The surface we are looking at belongs to a nucleotidyltransferase domain-containing protein from a Deltaproteobacteria bacterium. It consists of a helical face bearing two phenylalanines, a neighbouring strand, and the loops around them, with aspartates adding negative charge. Over it lay a helical minibinder of 64 residues.

Here is the target: MRHIISLSSVKAIYLNREELLEELKKACEDALKKFPTIREILLFGSLARGEETGLSDIDLFIVAENLPDNPFERIKPYFDFFADRLKIGIDIIVVNPSEKENFKELLKNSLPLIVRSKEV

And here is the starting binder: QPSLESLKRYALRVMQIAAQFNPDARELRRRMEKVKSGDGTREELERLIDEVKREFEELRAAQQ

The two are predicted to dock like this:
């Protein structure tokens, strides 16, 4: 009954979205412990807009302080951290706080996952 | 070790960044389209990432 398997896939996708967001939230909490310079983590892209179709990737936007000048070095530690913990494809944009304002359109429908204000 | 899908996304991000520093990004766009097609092996993706990063560093050095 391959149609039953297809129905299971659709149902699993909805359940996987909830499960995925739960896993992502836990990973973000752990990221704050490992990277004390993180100020914000936002979800953007199709998953943030509720427009996912099947196996959508996770699109993360990280605002952090004290970033290296080399653009590849600024992304690599966060990519390694999240890619090790999540089973689905991820894309990460990392900016300092002053650069965030350049991404207003990208972040228009984003979902904030972490906002550090008084955490230490 | 990242999943193949995450490695593809990382490769695309690396190429996007490199394209911002290269006025003639035609070759980088071709590489990006090839990655998007999903035909690459992990080894090929890792090699491509290293090549793009190396080319980026050479470009920066030449501009000094």
């Amino acid at each position: 009954m391959r149609h039953i398997i297809s129905l299971s896939s659709v149902k699993a996708i909805y359940l996987n979205r909830e499960e995925l967001l739960e896993e992502l939230k836990k990973a973000c909490e752990d990221a704050l412990k490992k990277f004390p310079t993180i100020r914000e983590i936002l979800l953007f892209g199709s998953l943030a807009r509720g427009e996912e179709t099947g196996l959508s990737d996770i699109d993360l936007f990280i605002v952090a302080e004290n970033l290296p000048d080399n653009p590849f070095e600024r992304i690599k530690p966060y990519f390694d951290f999240f890619a090790d913990r999540l089973k689905i494809g991820i894309d990460i944009i990392v900016v300092n706080p002053s650069e965030k304002e350049n991404f207003k359109e990208l972040l228009k429908n984003s979902l904030p996952l972490i906002v550090r204000s008084k955490e230490v | 070790q990242p999943s193949l899908e995450s490695l593809k996304r990382y490769a695309l991000r690396v190429m996007q960044i490199a394209a911002q520093f290269n006025p003639d990004a035609r070759e980088l766009r071709r590489r990006m389209e090839k990655v998007k097609s999903g035909d690459g092996t992990r080894e090929e993706l890792e090699r491509l990432i290293d090549e793009v990063k190396r080319e980026f560093e050479e470009l920066r050095a030449a501009q000094q």

None of these binders was made or tested, so every structure and outcome is a prediction. A script chose the swaps, applying them to the best binder so far, which I'll call the working design.

Trial 1 paired Y10V with K53T. On the binder's first helix, Tyr10 lay against the target's Lys76 and Phe79, while on its third, Lys53 touched the target's Phe72. With these swaps applied, predicted binding weakened sharply. No reliable pose emerged, perhaps because two short, branched side chains could not cover the same surface.

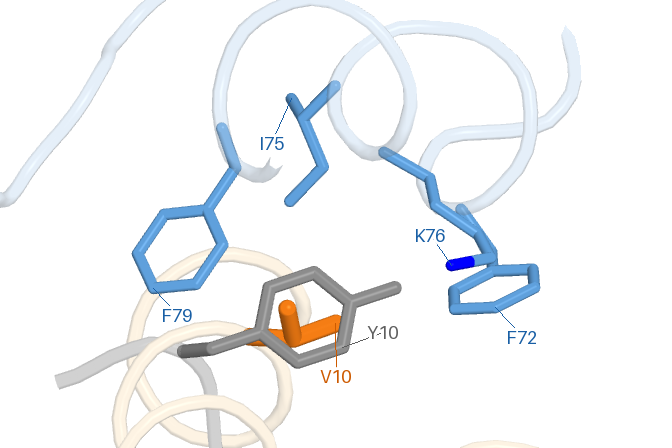
Y10V beside the target's Phe72, Ile75, Lys76 and Phe79, with the old side chain gray, the new one orange and the target's residues blue. The close-ups each come from a single predicted structure, whose polar contacts are dashed; some don't hold up in repeat predictions, and the text doesn't count them.

Trial 2 brought S6N and F56Y. Ser6, in the first helix, touched the target's Phe79 and hydrogen-bonded to the backbone of Ile88 and Ile90; Phe56, in the third, rested on the target's Pro71 and Phe72. Versus the working design, this pair was predicted to bind better, and it was carried forward. Asn6 kept Phe79 and the Ile90 bond and added Ala83, while Tyr56 kept both partners. Asparagine's slightly longer reach may have helped, though either swap could have been responsible.

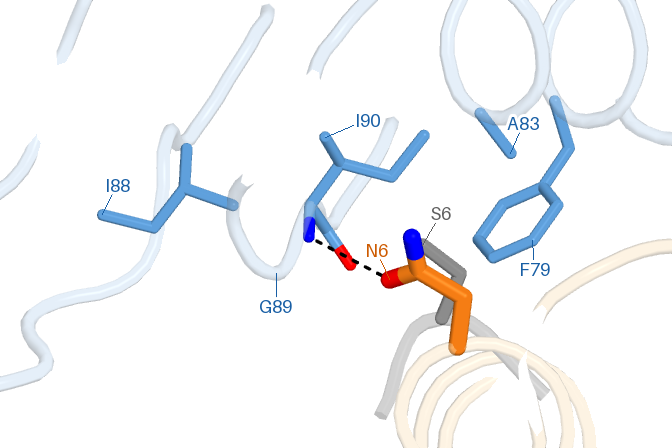
S6N with the target's Phe79, Ala83, Ile88 and Ile90.

Trial 3 combined R13P and V14L in the first helix. Arg13 formed a salt bridge with the target's Asp91 and touched Ile93, and Val14 met the target's Phe72. With these, modelled binding fell steeply, and the binder had no dependable placement. Proline removed the charge and probably distorted the helix, so we learned little about leucine.

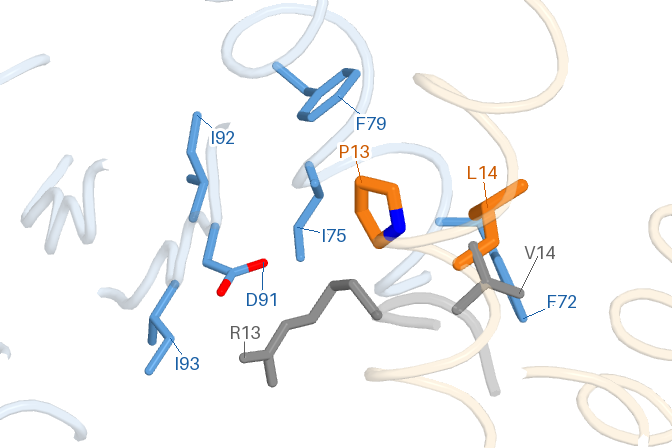
R13P and V14L near the target's Phe72, Asp91 and Ile93.

Trial 4 was Y10S with K53A. Tyr10 now covered the target's Ile75 as well as Lys76 and Phe79, and Lys53 still met Phe72. Once the swaps were in, the predicted hold on the target became far weaker. No convincing pose was found; serine and alanine presumably left too much hydrophobic surface uncovered.

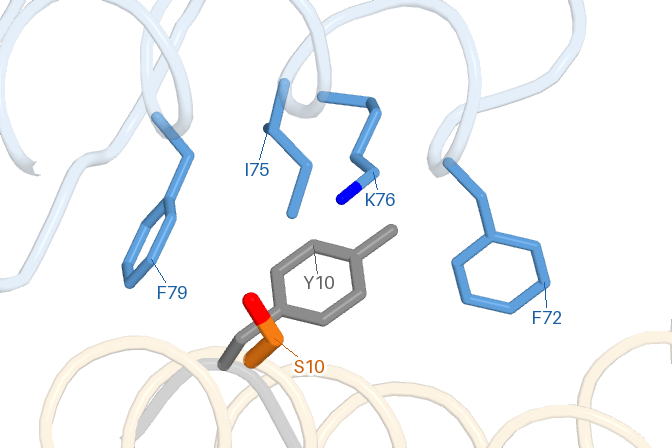
Y10S laid onto the working design's pose, by the target's Ile75, Lys76 and Phe79.

Trial 5 put Y10E and K53L at those same contacts. Against the working design, this variant was computed to bind far worse, again without a trustworthy pose. Glutamate might seem a partner for the target's Lys76, but a charge beside Ile75 and Phe79 was probably a poor substitute for a ring.

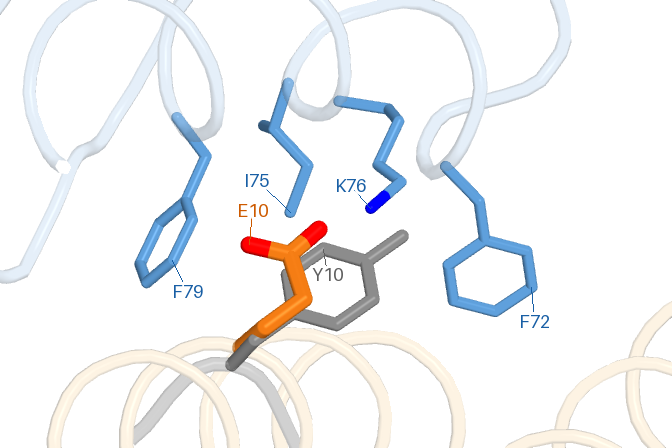
Y10E overlaid on the working design's pose, with the target's Ile75, Lys76 and Phe79.

Trial 6 joined E5Q to R13M. Glu5, early in the first helix, sat near the like charge of the target's Asp57, and Arg13 bridged to Asp91. With this pair, predicted binding weakened. Gln5 only grazed the target's Gly89, Met13 lay against Ile75, Phe79, Asp91 and Ile92, and the binder's Asn6 lost its bond to Ile90. Losing the salt bridge likely outweighed any relief from repulsion.

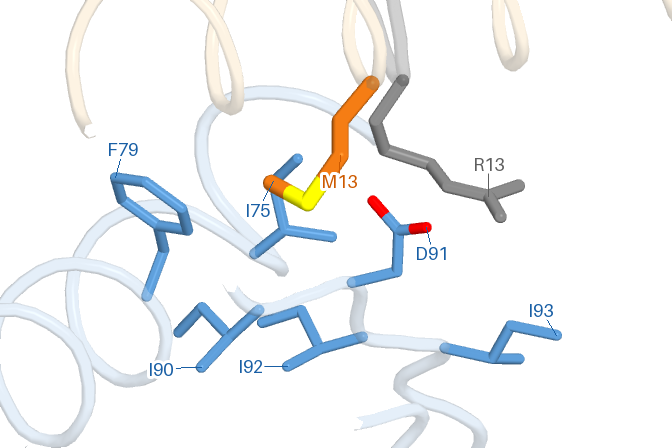
R13M among the target's Ile75, Phe79, Asp91 and Ile92.

Trial 7 introduced R13F and I17Y. Arg13 held the target's Asp91 and Ile93, and Ile17, a turn further along, sat on the target's Pro71 and Phe72. When both were swapped, modelled binding dropped a long way. Tyr17 kept its partners, but Phe13 met Phe72 and Ile75 instead of the strand. Apparently hydrophobic contact could not replace the charge pair, although the bulk of Tyr17 may also have hurt.

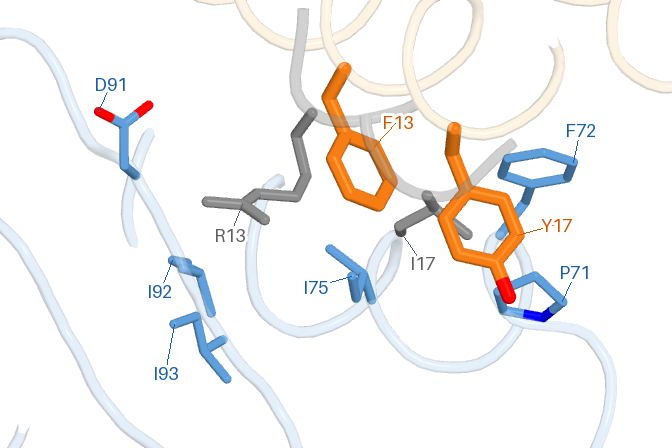
R13F and I17Y with the target's Pro71, Phe72, Ile75 and Asp91.

Trial 8 made R9H and Y10H. In the first helix, Arg9 formed a salt bridge with the target's Asp57 and touched Gly89 and Ile90, while Tyr10 covered Ile75, Lys76 and Phe79. Compared with the working design, the variant was expected to bind much worse. Its placement was uncertain. Histidine, being mostly neutral and fairly polar, probably supplied neither arginine's charge nor tyrosine's broad face.

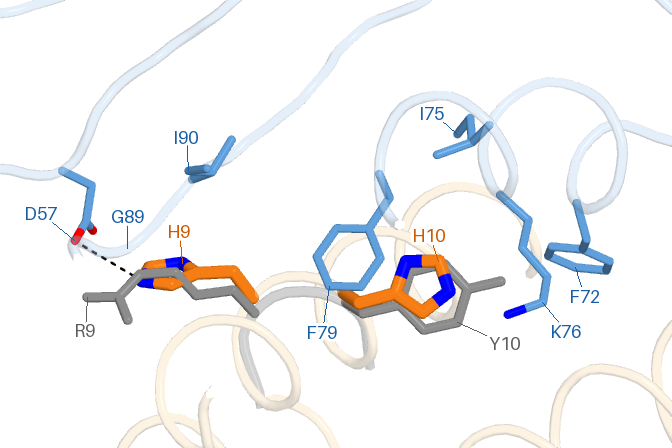
R9H and Y10H near the target's Asp57, Ile75, Lys76 and Phe79.

Trial 9 used Y10D and R13E, replacing the ring over the target's Phe79 and the partner of its Asp91. With these, computed binding weakened greatly, and no firm pose remained. Glu13 would likely have repelled Asp91, and Asp10 would have set a charge against largely hydrophobic surface.

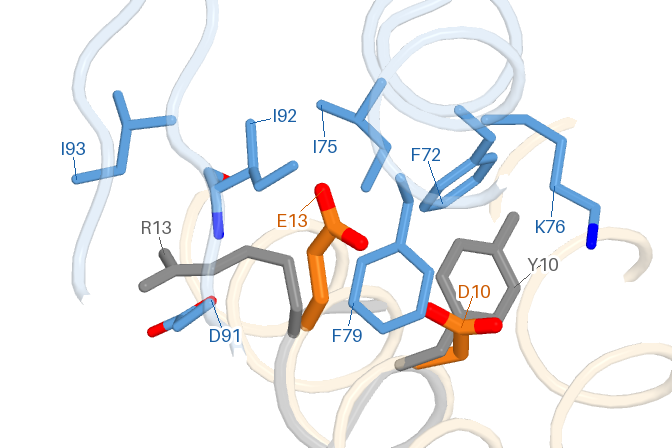
Y10D and R13E laid onto the working design's pose, by the target's Ile75, Phe79 and Asp91.

Trial 10 was Y10F with K53S. Again, Tyr10 lay on the target's Ile75, Lys76 and Phe79, and Lys53 on Phe72. When these were applied, predicted binding weakened severely. Yet Phe10 kept all three partners and added Phe72, which Ser53 also touched. The contacts did not explain this result; the missing hydroxyl, the missing lysine, or both could have mattered.

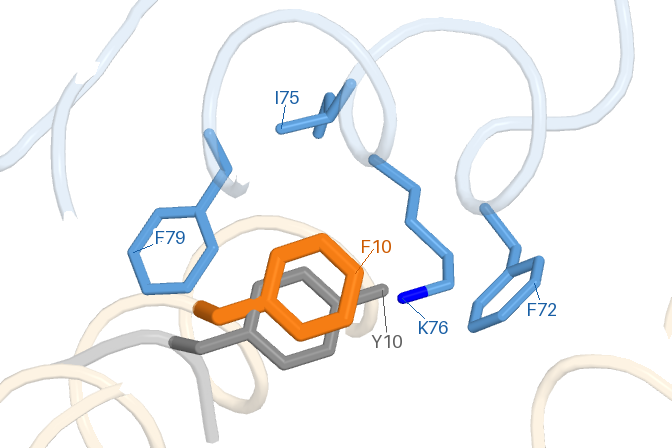
Y10F with the target's Phe72, Ile75, Lys76 and Phe79.

Trial 11 paired N6Y and V14Q. Asn6 touched the target's Phe79 and Ala83 and bonded to the backbone of Ile90, while Val14 met Phe72. Relative to the working design, the pair was modelled as binding far worse. Tyr6 touched the same residues without the hydrogen bond. Gln14 bonded to the backbone of Phe72 and reached Ile75, and the binder's Ala18, Phe21 and Val52 also came into contact. The lost bond at position 6, or a polar group on a hydrophobic patch, may have cost more than all that earned.

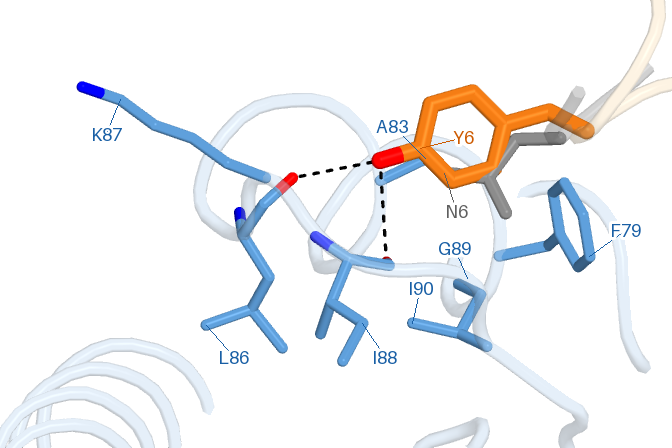
N6Y by the target's Phe79, Ala83, Ile88 and Ile90.

Trial 12 brought P2M, in the binder's opening loop, and F21H, in its first helix. Neither old residue touched the target consistently. With these, predicted binding improved, and this became the working design. Met2 settled on the target's Phe79, which Asn6 no longer touched, while His21 made no lasting contact. Flexible methionine plausibly suited that ring, though His21 could have helped indirectly.

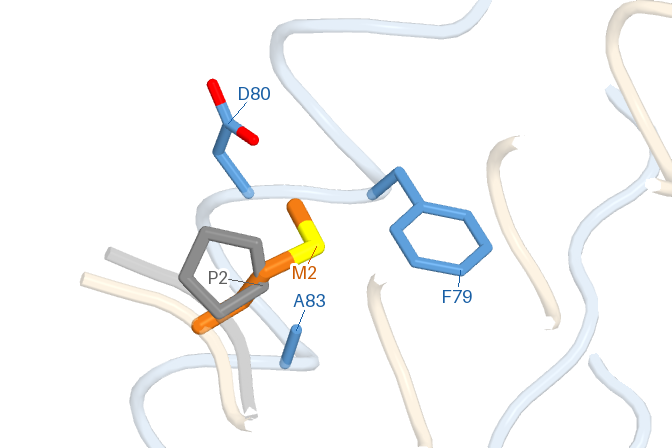
P2M near the target's Phe79, Asp80 and Ala83.

Trial 13 combined M2F and I17M. Met2 rested on the target's Phe79, and Ile17 on Pro71 and Phe72. Once these swaps were made, computed binding weakened. Phe2 spread over Lys76, Phe79, Asp80 and Ala83, and Met17 added Ile75. A wider footprint was evidently not enough, and the contacts gave no clear reason why.

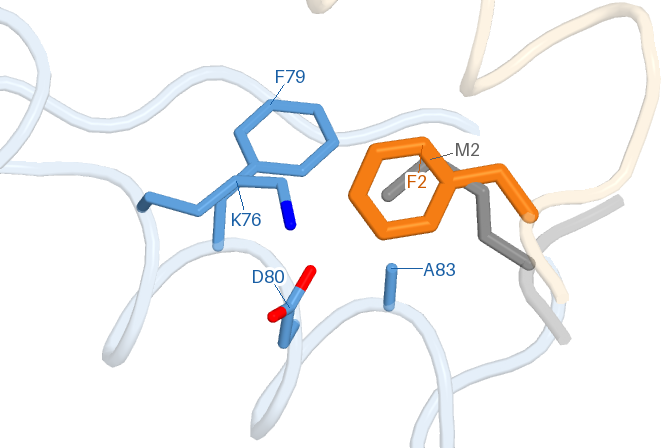
M2F with the target's Lys76, Phe79, Asp80 and Ala83.

Trial 14 was E5L with A25P. Glu5 still sat near the target's Asp57, and Ala25, in a binder loop, had no regular target contact. Versus the working design, this variant was predicted to bind better, and both swaps were kept. Leu5 took over from the binder's Arg9 against the target's Gly89, while Pro25 remained off the interface. Trading repulsion for nonpolar contact probably helped, and proline may have stiffened the loop.

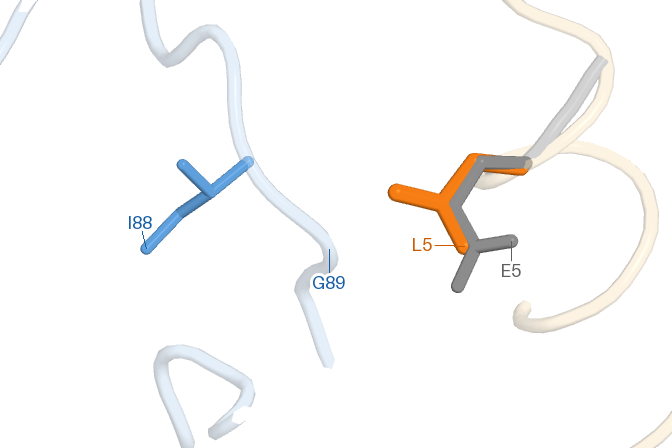
E5L beside the target's Ile88 and Gly89.

Trial 15 joined N6E and R13Y. Asn6 now touched the target's Ala83 and bonded to the backbone of both Ile88 and Ile90; Arg13 touched Ile75 and Ile93 and bridged to Asp91. With this pair, modelled binding fell sharply, leaving no credible pose. Glutamate's side chain cannot normally donate a hydrogen bond and tyrosine has no positive charge, so both attachments were probably lost.

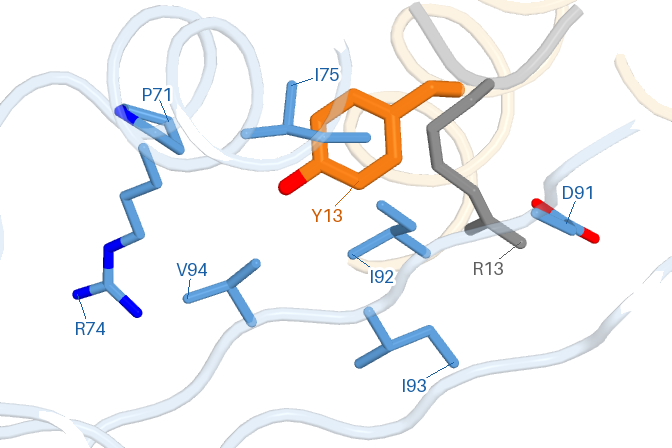
R13Y near the target's Ile75, Asp91 and Ile93.

Trial 16 made R9K and E58A. Arg9 bridged to the target's Asp57, and Glu58, in the third helix, had no persistent target contact. When these were applied, predicted binding stayed about the same, so the working design stood. Lys9 preserved the salt bridge and Ala58 stayed clear of the target, suggesting that either positive side chain could serve at position 9.

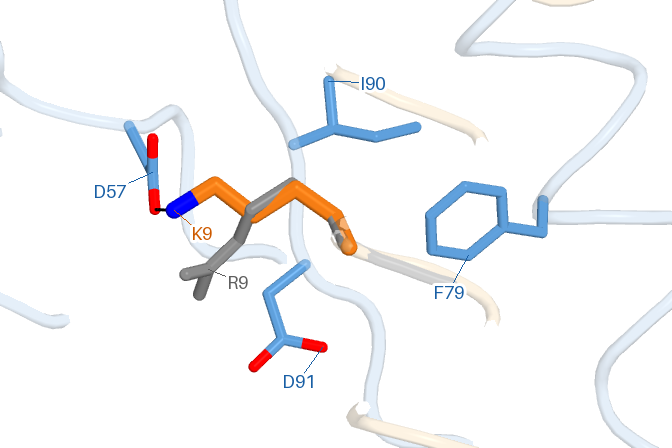
R9K with the target's Asp57, Phe79, Ile90 and Asp91.

The best design overall was therefore the one from trial 14, carrying P2M, E5L, S6N, F21H, A25P and F56Y. It was predicted to bind far better than the start, with a confidently modelled interface.

Here is its sequence: QMSLLNLKRYALRVMQIAAQHNPDPRELRRRMEKVKSGDGTREELERLIDEVKREYEELRAAQQ

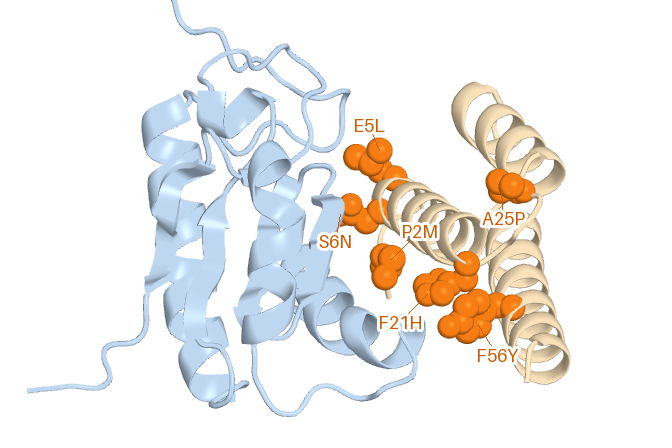
The whole final complex, with the target pale blue, the binder pale orange and the side chains that differ from the start as orange spheres.

So what does this target want? Remembering that every swap came with a partner, the predictions favored positive charges facing its aspartates: arginine or lysine at binder position 9 for Asp57, and arginine at 13 for Asp91. They favored a small hydrogen-bonding side chain, asparagine, at 6 for the backbone of Ile88 and Ile90, and leucine at 5 over Gly89.

On the target's helical face, they favored the binder's Tyr10 across Ile75, Lys76 and Phe79, with Met2 also on Phe79. Around the target's Pro71 and Phe72, they favored keeping the binder's Val14, Ile17, Lys53 and Tyr56. The binder's Glu57, hydrogen-bonded to the target's Asn70, was never varied.

The predictions argued against acidic side chains near the target's aspartates, proline inside the first helix, and replacing Tyr10 or Arg13. They also argued against adding contacts at the expense of a salt bridge or a hydrogen bond to the target's backbone.